Mutating a minibinder against a GCN5 family acetyltransferase

The target was a GCN5 family acetyltransferase from Bacillaceae.

Target sequence: MFKYQVNEDLYLRMYTIDDAAPLYHLINESRDHLKEWLAWVDFNTDVEASKEWIKGTLNGVIETGGYPKTLAIIYQEELVGTVGFNEVNRTHRYASIGYWLSEKNQKKGIITDACRAIVTYGFQDIGLNRIEIRAASGNKKSRSIPERLGFQEEGILRQIELVNDEFYDHIVYSMLAKDWPKNDG

Starting binder: SELERVKKKILDAVRERAAEEYGKEKAEKFIAEAKKSKDFFDLVEVYGLKGHSEVIIRYLLHFLEEFLKSL

Structure prediction before any mutation:
Amino acid sequence: MFKYQVNEDLYLRMYTIDDAAPLYHLINESRDHLKEWLAWVDFNTDVEASKEWIKGTLNGVIETGGYPKTLAIIYQEELVGTVGFNEVNRTHRYASIGYWLSEKNQKKGIITDACRAIVTYGFQDIGLNRIEIRAASGNKKSRSIPERLGFQEEGILRQIELVNDEFYDHIVYSMLAKDWPKNDG
Amino acid sequence: SELERVKKKILDAVRERAAEEYGKEKAEKFIAEAKKSKDFFDLVEVYGLKGHSEVIIRYLLHFLEEFLKSL
């Protein structure tokens, strides 16, 4: 299994079809936690839904010409969440990233470390120039990630997303390749 | 089977390119890992018969340097 090693306890790898059951169970165990901010959670109804989603992530390799877009976060040999590119524009060399983590694995720095790794991968391996993170203005945990990583806050997308019958604003954060530390270790 | 022929073709191409850049010993270590890698198998099963062999070769070569760092 090919992977991006982040530290002794943490690596990123592509999803495989065999991950369908563990992925479904992970989402289901965290459903109320994830549903607070994530509209897609309601569509993850069974293992087959997770399997079809995983098959979709394989297409990200084809779209980019050989680079994974969506990565499983593996902490202490267990699947704990996802980090990936929601959109990749190869012509203009920018992307946005998204992430989620299981409820029981919060407060361990996992997402910060995973995001640092995927940003480095985006700049060094894919050759992106700009990476964005968009987070709901009220989601302090999600916003803390780009803030810790030194992203620049660029503005607010007003009422951009409907979640649980409520419109959410998104804060847009960005990072440029020229401002990202050249450390690949 | 046709999938097995595609897998072999991809692995032979990767072996050749890896051996040219890093030498035969490192290339064979990488190929041994690829032969047991579920991510590679899933890509071949879904896309290997759809004309995407070169993209799958690039996928493997992308991980070649990361794999060699882990040795």

All structures and binding effects were computed, not measured.

Round 1 made D42->Q, L43->I and F63->V. In helix 3, D42 touched target T16, I17 and L58, and L43 touched M14, L58 and V61. In helix 4, F63 lay against target F2, K3, Y4 and P68. The predicted verdict was greatly reduced binding, so the starting design remained the current lead. Q42 lost L58, I43 kept only L58, and V63 reached just M1 and F2, suggesting poorer coverage of the target's hydrophobic surface.

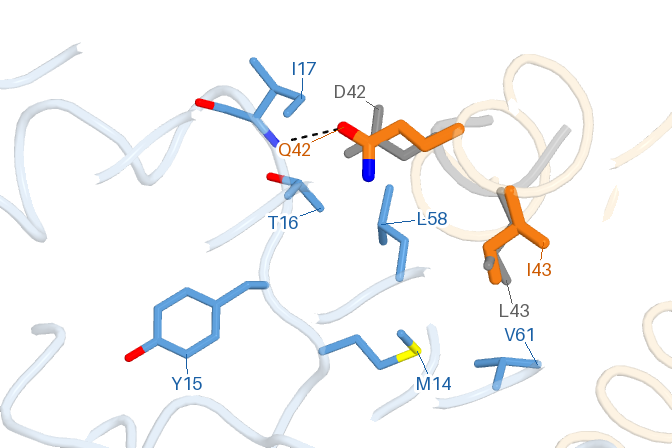
D42->Q and L43->I near target M14, I17, L58 and V61, with old side chains gray, new ones orange and target residues blue. The close-ups each come from a single predicted structure, whose polar contacts are dashed; a bond that most other predictions lack is treated as absent in the text.

Round 2 combined K38->L, D39->N and F63->I. K38 touched target T16, D39 hydrogen-bonded to the target's F2 backbone, and F63 covered F2 through Y4 and P68. Predicted association was strongly disfavored relative to the current lead. The variant could not be placed reliably, leaving the cause unresolved.

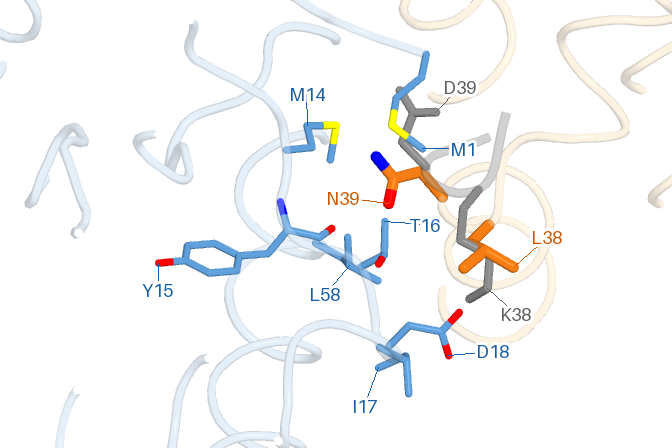
D39->N and K38->L near target M1, M14 and T16.

Round 3 made Y47->I and S53->G. Y47, in helix 3, touched target L58, N59 and I62 and hydrogen-bonded to N59, while S53 had no lasting target contact. The pair was predicted to favor complex formation and became the current lead. I47 kept N59 and I62 without the hydrogen bond, and G53 stayed clear. A compact aliphatic group may suit target I62, although the glycine could also have contributed.

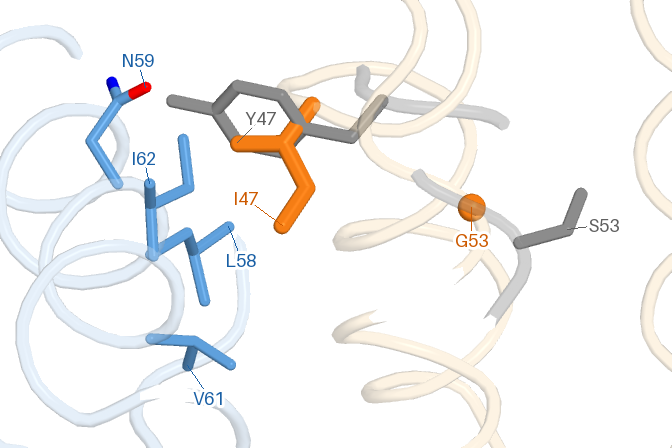
Y47->I and S53->G with target L58, N59, V61 and I62.

Round 4 tried S37->I and D42->Y. Loop residue S37 grazed target M1, while D42 touched T16 and I17 and hydrogen-bonded to the I17 backbone. The computed verdict was much weaker binding. I37 rested against M1, and Y42 kept both neighbors but lost the hydrogen bond. A small carboxylate may fit this backbone site better than a bulky ring.

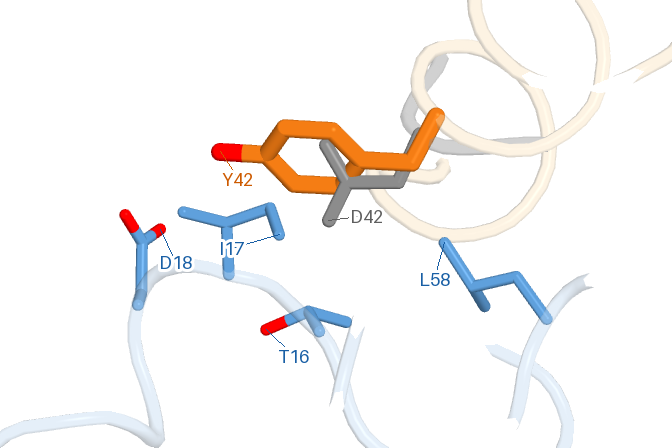
D42->Y near target T16, I17, D18 and L58.

Round 5 made K36->E, at a helix 2 position off the interface, and F63->Q, whose ring now touched target F2 and P68. Modelled association was favored over the current lead, and both mutations were kept. E36 made no contact, and Q63 met target M1 and F2. Binder L43 gained target M14, while binder Y59 gained G66 and a hydrogen bond to the F2 backbone. Glutamine may have let its neighbors settle better, though the charge reversal could also have mattered.

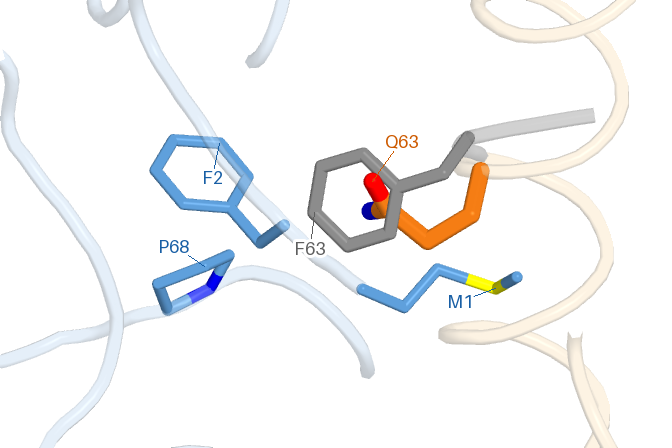
F63->Q beside target M1, F2 and P68.

Round 6 paired D12->N, away from the target in helix 1, with Y59->W in helix 4. Y59 touched target F2, M14, G66 and P68 and hydrogen-bonded to the F2 backbone. Complex formation was predicted to be essentially unaffected, and neither mutation was kept. W59 held the same four neighbors without the hydrogen bond, so its larger ring perhaps offset that loss.

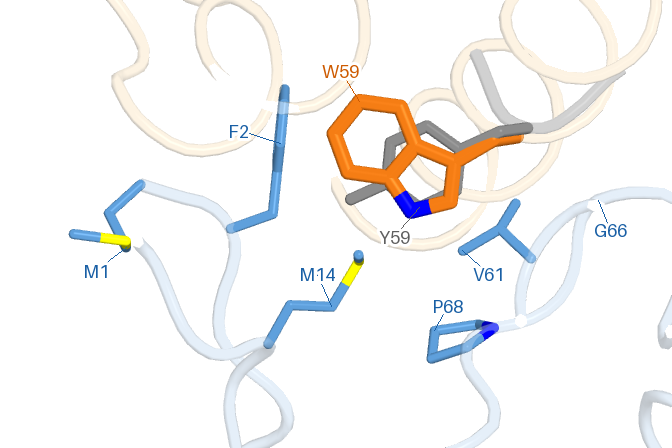
Y59->W among target F2, M14, G66 and P68.

Round 7 combined F41->H, I47->H and Y59->F. F41 had no steady target contact, I47 touched target N59 and I62, and Y59 sat as before. The predicted verdict was reduced binding. H47 added L58 and a hydrogen bond to N59, much like the original tyrosine, and F59 added V61 but lost its hydrogen bond. Binder V46 and V55 lost target K55 and V61, respectively. A ring at 47 may have unsettled the neighboring packing.

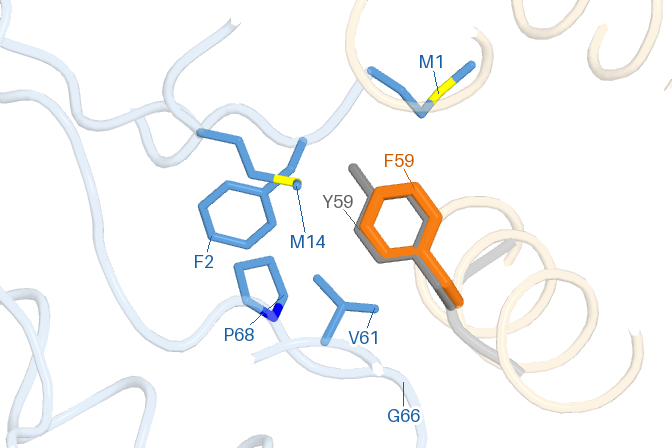
Y59->F among target F2, M14, V61, G66 and P68.

Round 8 made L43->N and E66->D. L43 lay against target M14, L58 and V61, and E66, in helix 4, sat near the like-charged target D125. Computed association was heavily disfavored relative to the current lead. No dependable binding geometry emerged. Asparagine probably suited the hydrophobic patch poorly, and aspartate retained the negative charge.

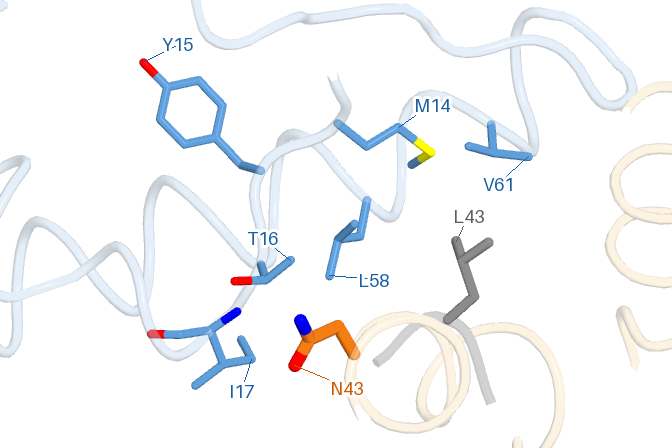
L43->N, superimposed on the earlier design's pose, near target M14, L58 and V61.

Round 9 tried A34->I, H52->Y and V55->N. A34, in helix 2, brushed target M1. In helix 4, H52 touched target I62, and V55 touched V61, I62 and G65. The set was predicted to disfavor complex formation sharply. The binder's position was uncertain, but placing a polar amide against two aliphatic side chains was a plausible cost.

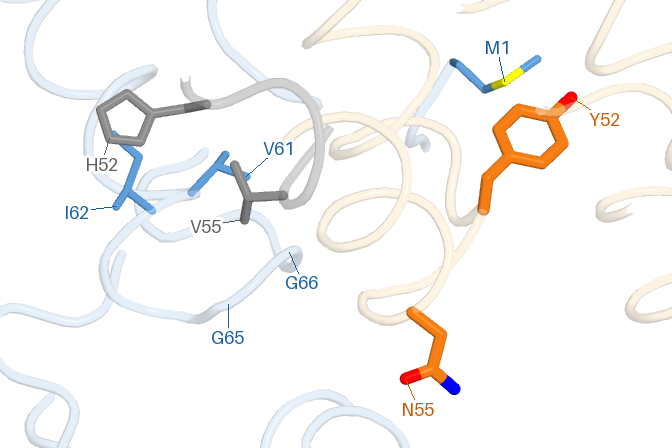
V55->N and H52->Y, overlaid on the earlier design's pose, near target V61, I62 and G65.

Round 10 made F30->M and D39->V. Both original residues touched target M1, and D39 hydrogen-bonded to the M1 and F2 backbones. The modelled verdict was roughly unchanged binding, and the current lead stayed. M30 lost contact, V39 traded its hydrogen bonds for contact with target M14, and binder L64 gained F2. Binder D42, L43 and Y59 each lost an interaction. New hydrophobic contacts may have balanced the losses.

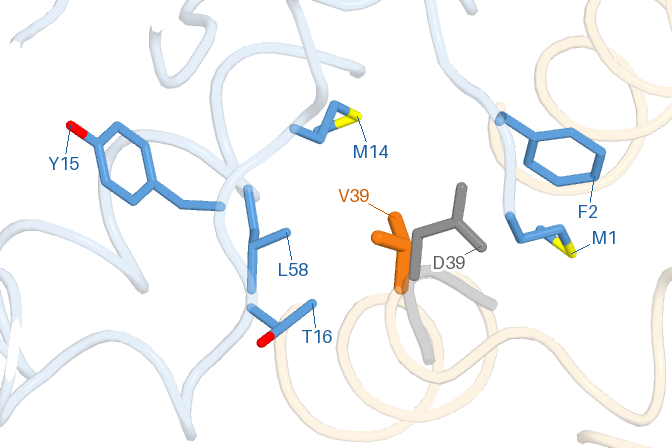
D39->V near target M1, F2 and M14.

Round 11 paired F30->Y with Y59->K. F30 touched target M1, and Y59 spanned F2, M14, G66 and P68. Predicted association fell far below that of the current lead. The complex could not be modelled with confidence. Lysine likely made a poor substitute for a broad ring on this largely nonpolar surface, though Y30 was not tested separately.

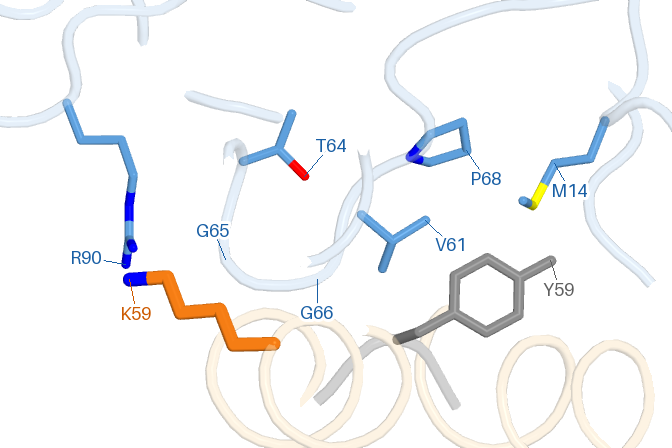
Y59->K, laid onto the earlier design's pose, near target M14, V61, G66 and P68.

Round 12 made E33->V and L43->W. E33, in helix 2, skimmed target M1, and L43 met M14, L58 and V61. Complex formation was predicted to suffer greatly. Both replacements kept the same neighbors, but binder D39 lost its hydrogen bond to target F2, and binder H62 lost G66. Tryptophan may have been too large to let the helices seat properly.

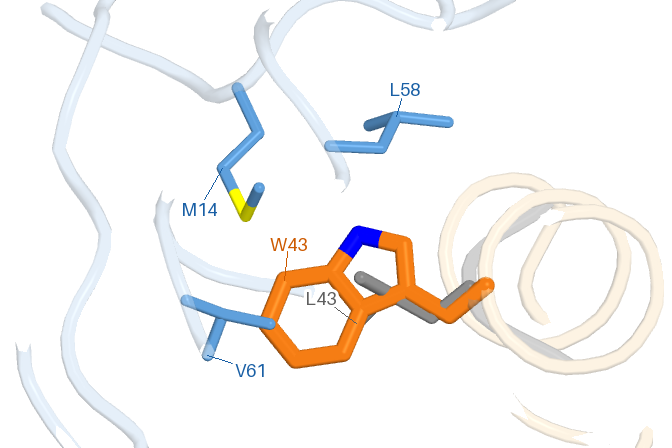
L43->W against target M14, L58 and V61.

Round 13 tried S37->A and I47->L. S37 touched target M1, and I47 touched N59 and I62. The computed verdict was far weaker binding. No trustworthy arrangement was found to explain why such conservative mutations cost so much. Isoleucine's branching or serine's hydroxyl might have mattered.

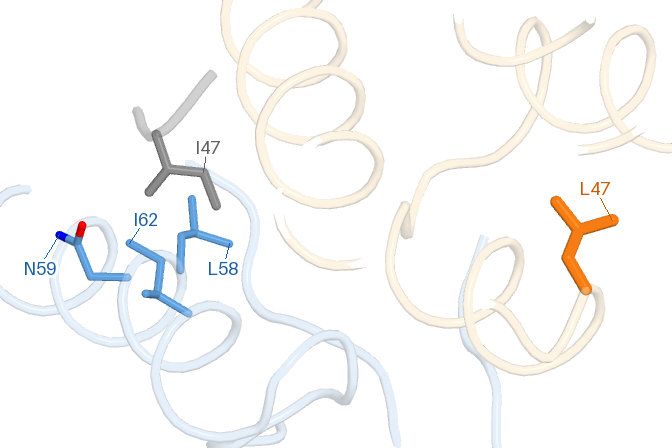
I47->L, superimposed on the earlier design's pose, near target L58, N59 and I62.

Round 14 combined I47->Y, H52->S and H62->Y. I47 and H52 both touched target I62, while H62, in helix 4, touched target G66 and hydrogen-bonded to Y67. Modelled association was strongly disfavored relative to the current lead. Y47 regained L58, S52 hardly reached I62, and Y62 met Y67, Y121 and D125, hydrogen-bonding to D125. As in round 7, a ring at 47 coincided with binder V46 and V55 losing target K55 and V61. Weaker packing there may have outweighed the new contacts.

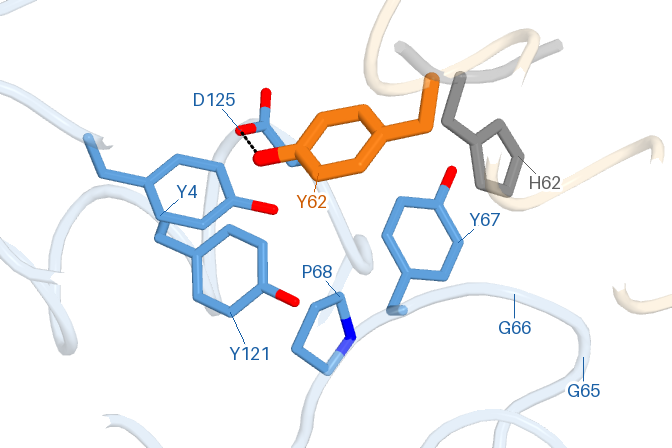
H62->Y near target G66, Y67, Y121 and D125.

Round 15 made F41->H, Y59->W and S70->R. F41 and S70 had no persistent target contacts, while Y59 touched target F2, M14, G66 and P68. The set was predicted to favor complex formation and became the current lead. W59 now met M1, M14, V61 and G66, and H41 and R70 stayed off the interface. Since W59 had appeared in a neutral round and H41 in an unfavorable one, the gain may have depended on R70 or on the combination. The contacts did not settle this.

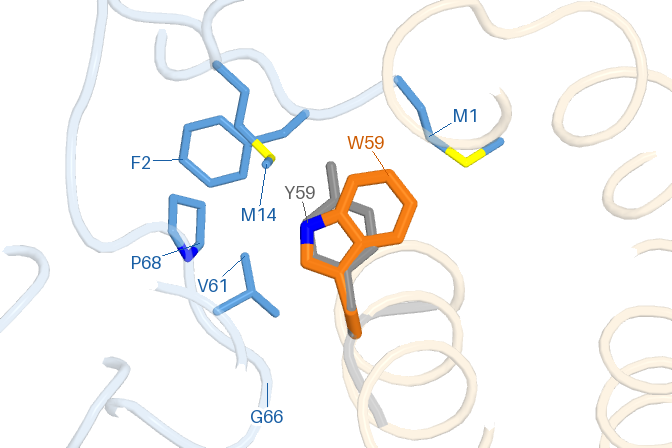
Y59->W among target M1, M14, V61 and G66.

This last design was the best overall, with a confidently modelled interface and predicted binding far better than at the start. It carried K36->E, F41->H, Y47->I, S53->G, Y59->W, F63->Q and S70->R.

Final binder: SELERVKKKILDAVRERAAEEYGKEKAEKFIAEAKESKDFHDLVEVIGLKGHGEVIIRWLLHQLEEFLKRL

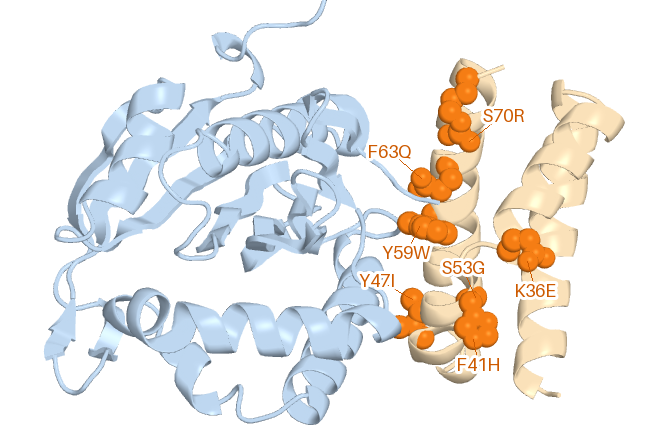
The final complex, with the target pale blue, the binder pale orange and side chains that differ from the start as orange spheres.

Every round changed several residues, so preferences at single positions remained inferences. The predictions favored binder helices 3 and 4 covering target M14, L58, V61 and I62 with well-fitted hydrophobic side chains: leucine at 43, valine at 46 and 55, isoleucine at 47, and tryptophan or tyrosine at 59. Around that core, they favored binder D42 at the target's I17 backbone, H52 against I62, H62 at Y67, Q63 beside M1 and F2, and S37 at M1. The backbone hydrogen bonds of binder D39 appeared replaceable.

The predictions argued against polar or charged replacements at binder positions 43, 55 and 59, reshaping L43, rings or leucine at 47, glutamine or tyrosine at 42, and valine or isoleucine at 63. Extra hydrogen bonds did not rescue designs that loosened the hydrophobic core.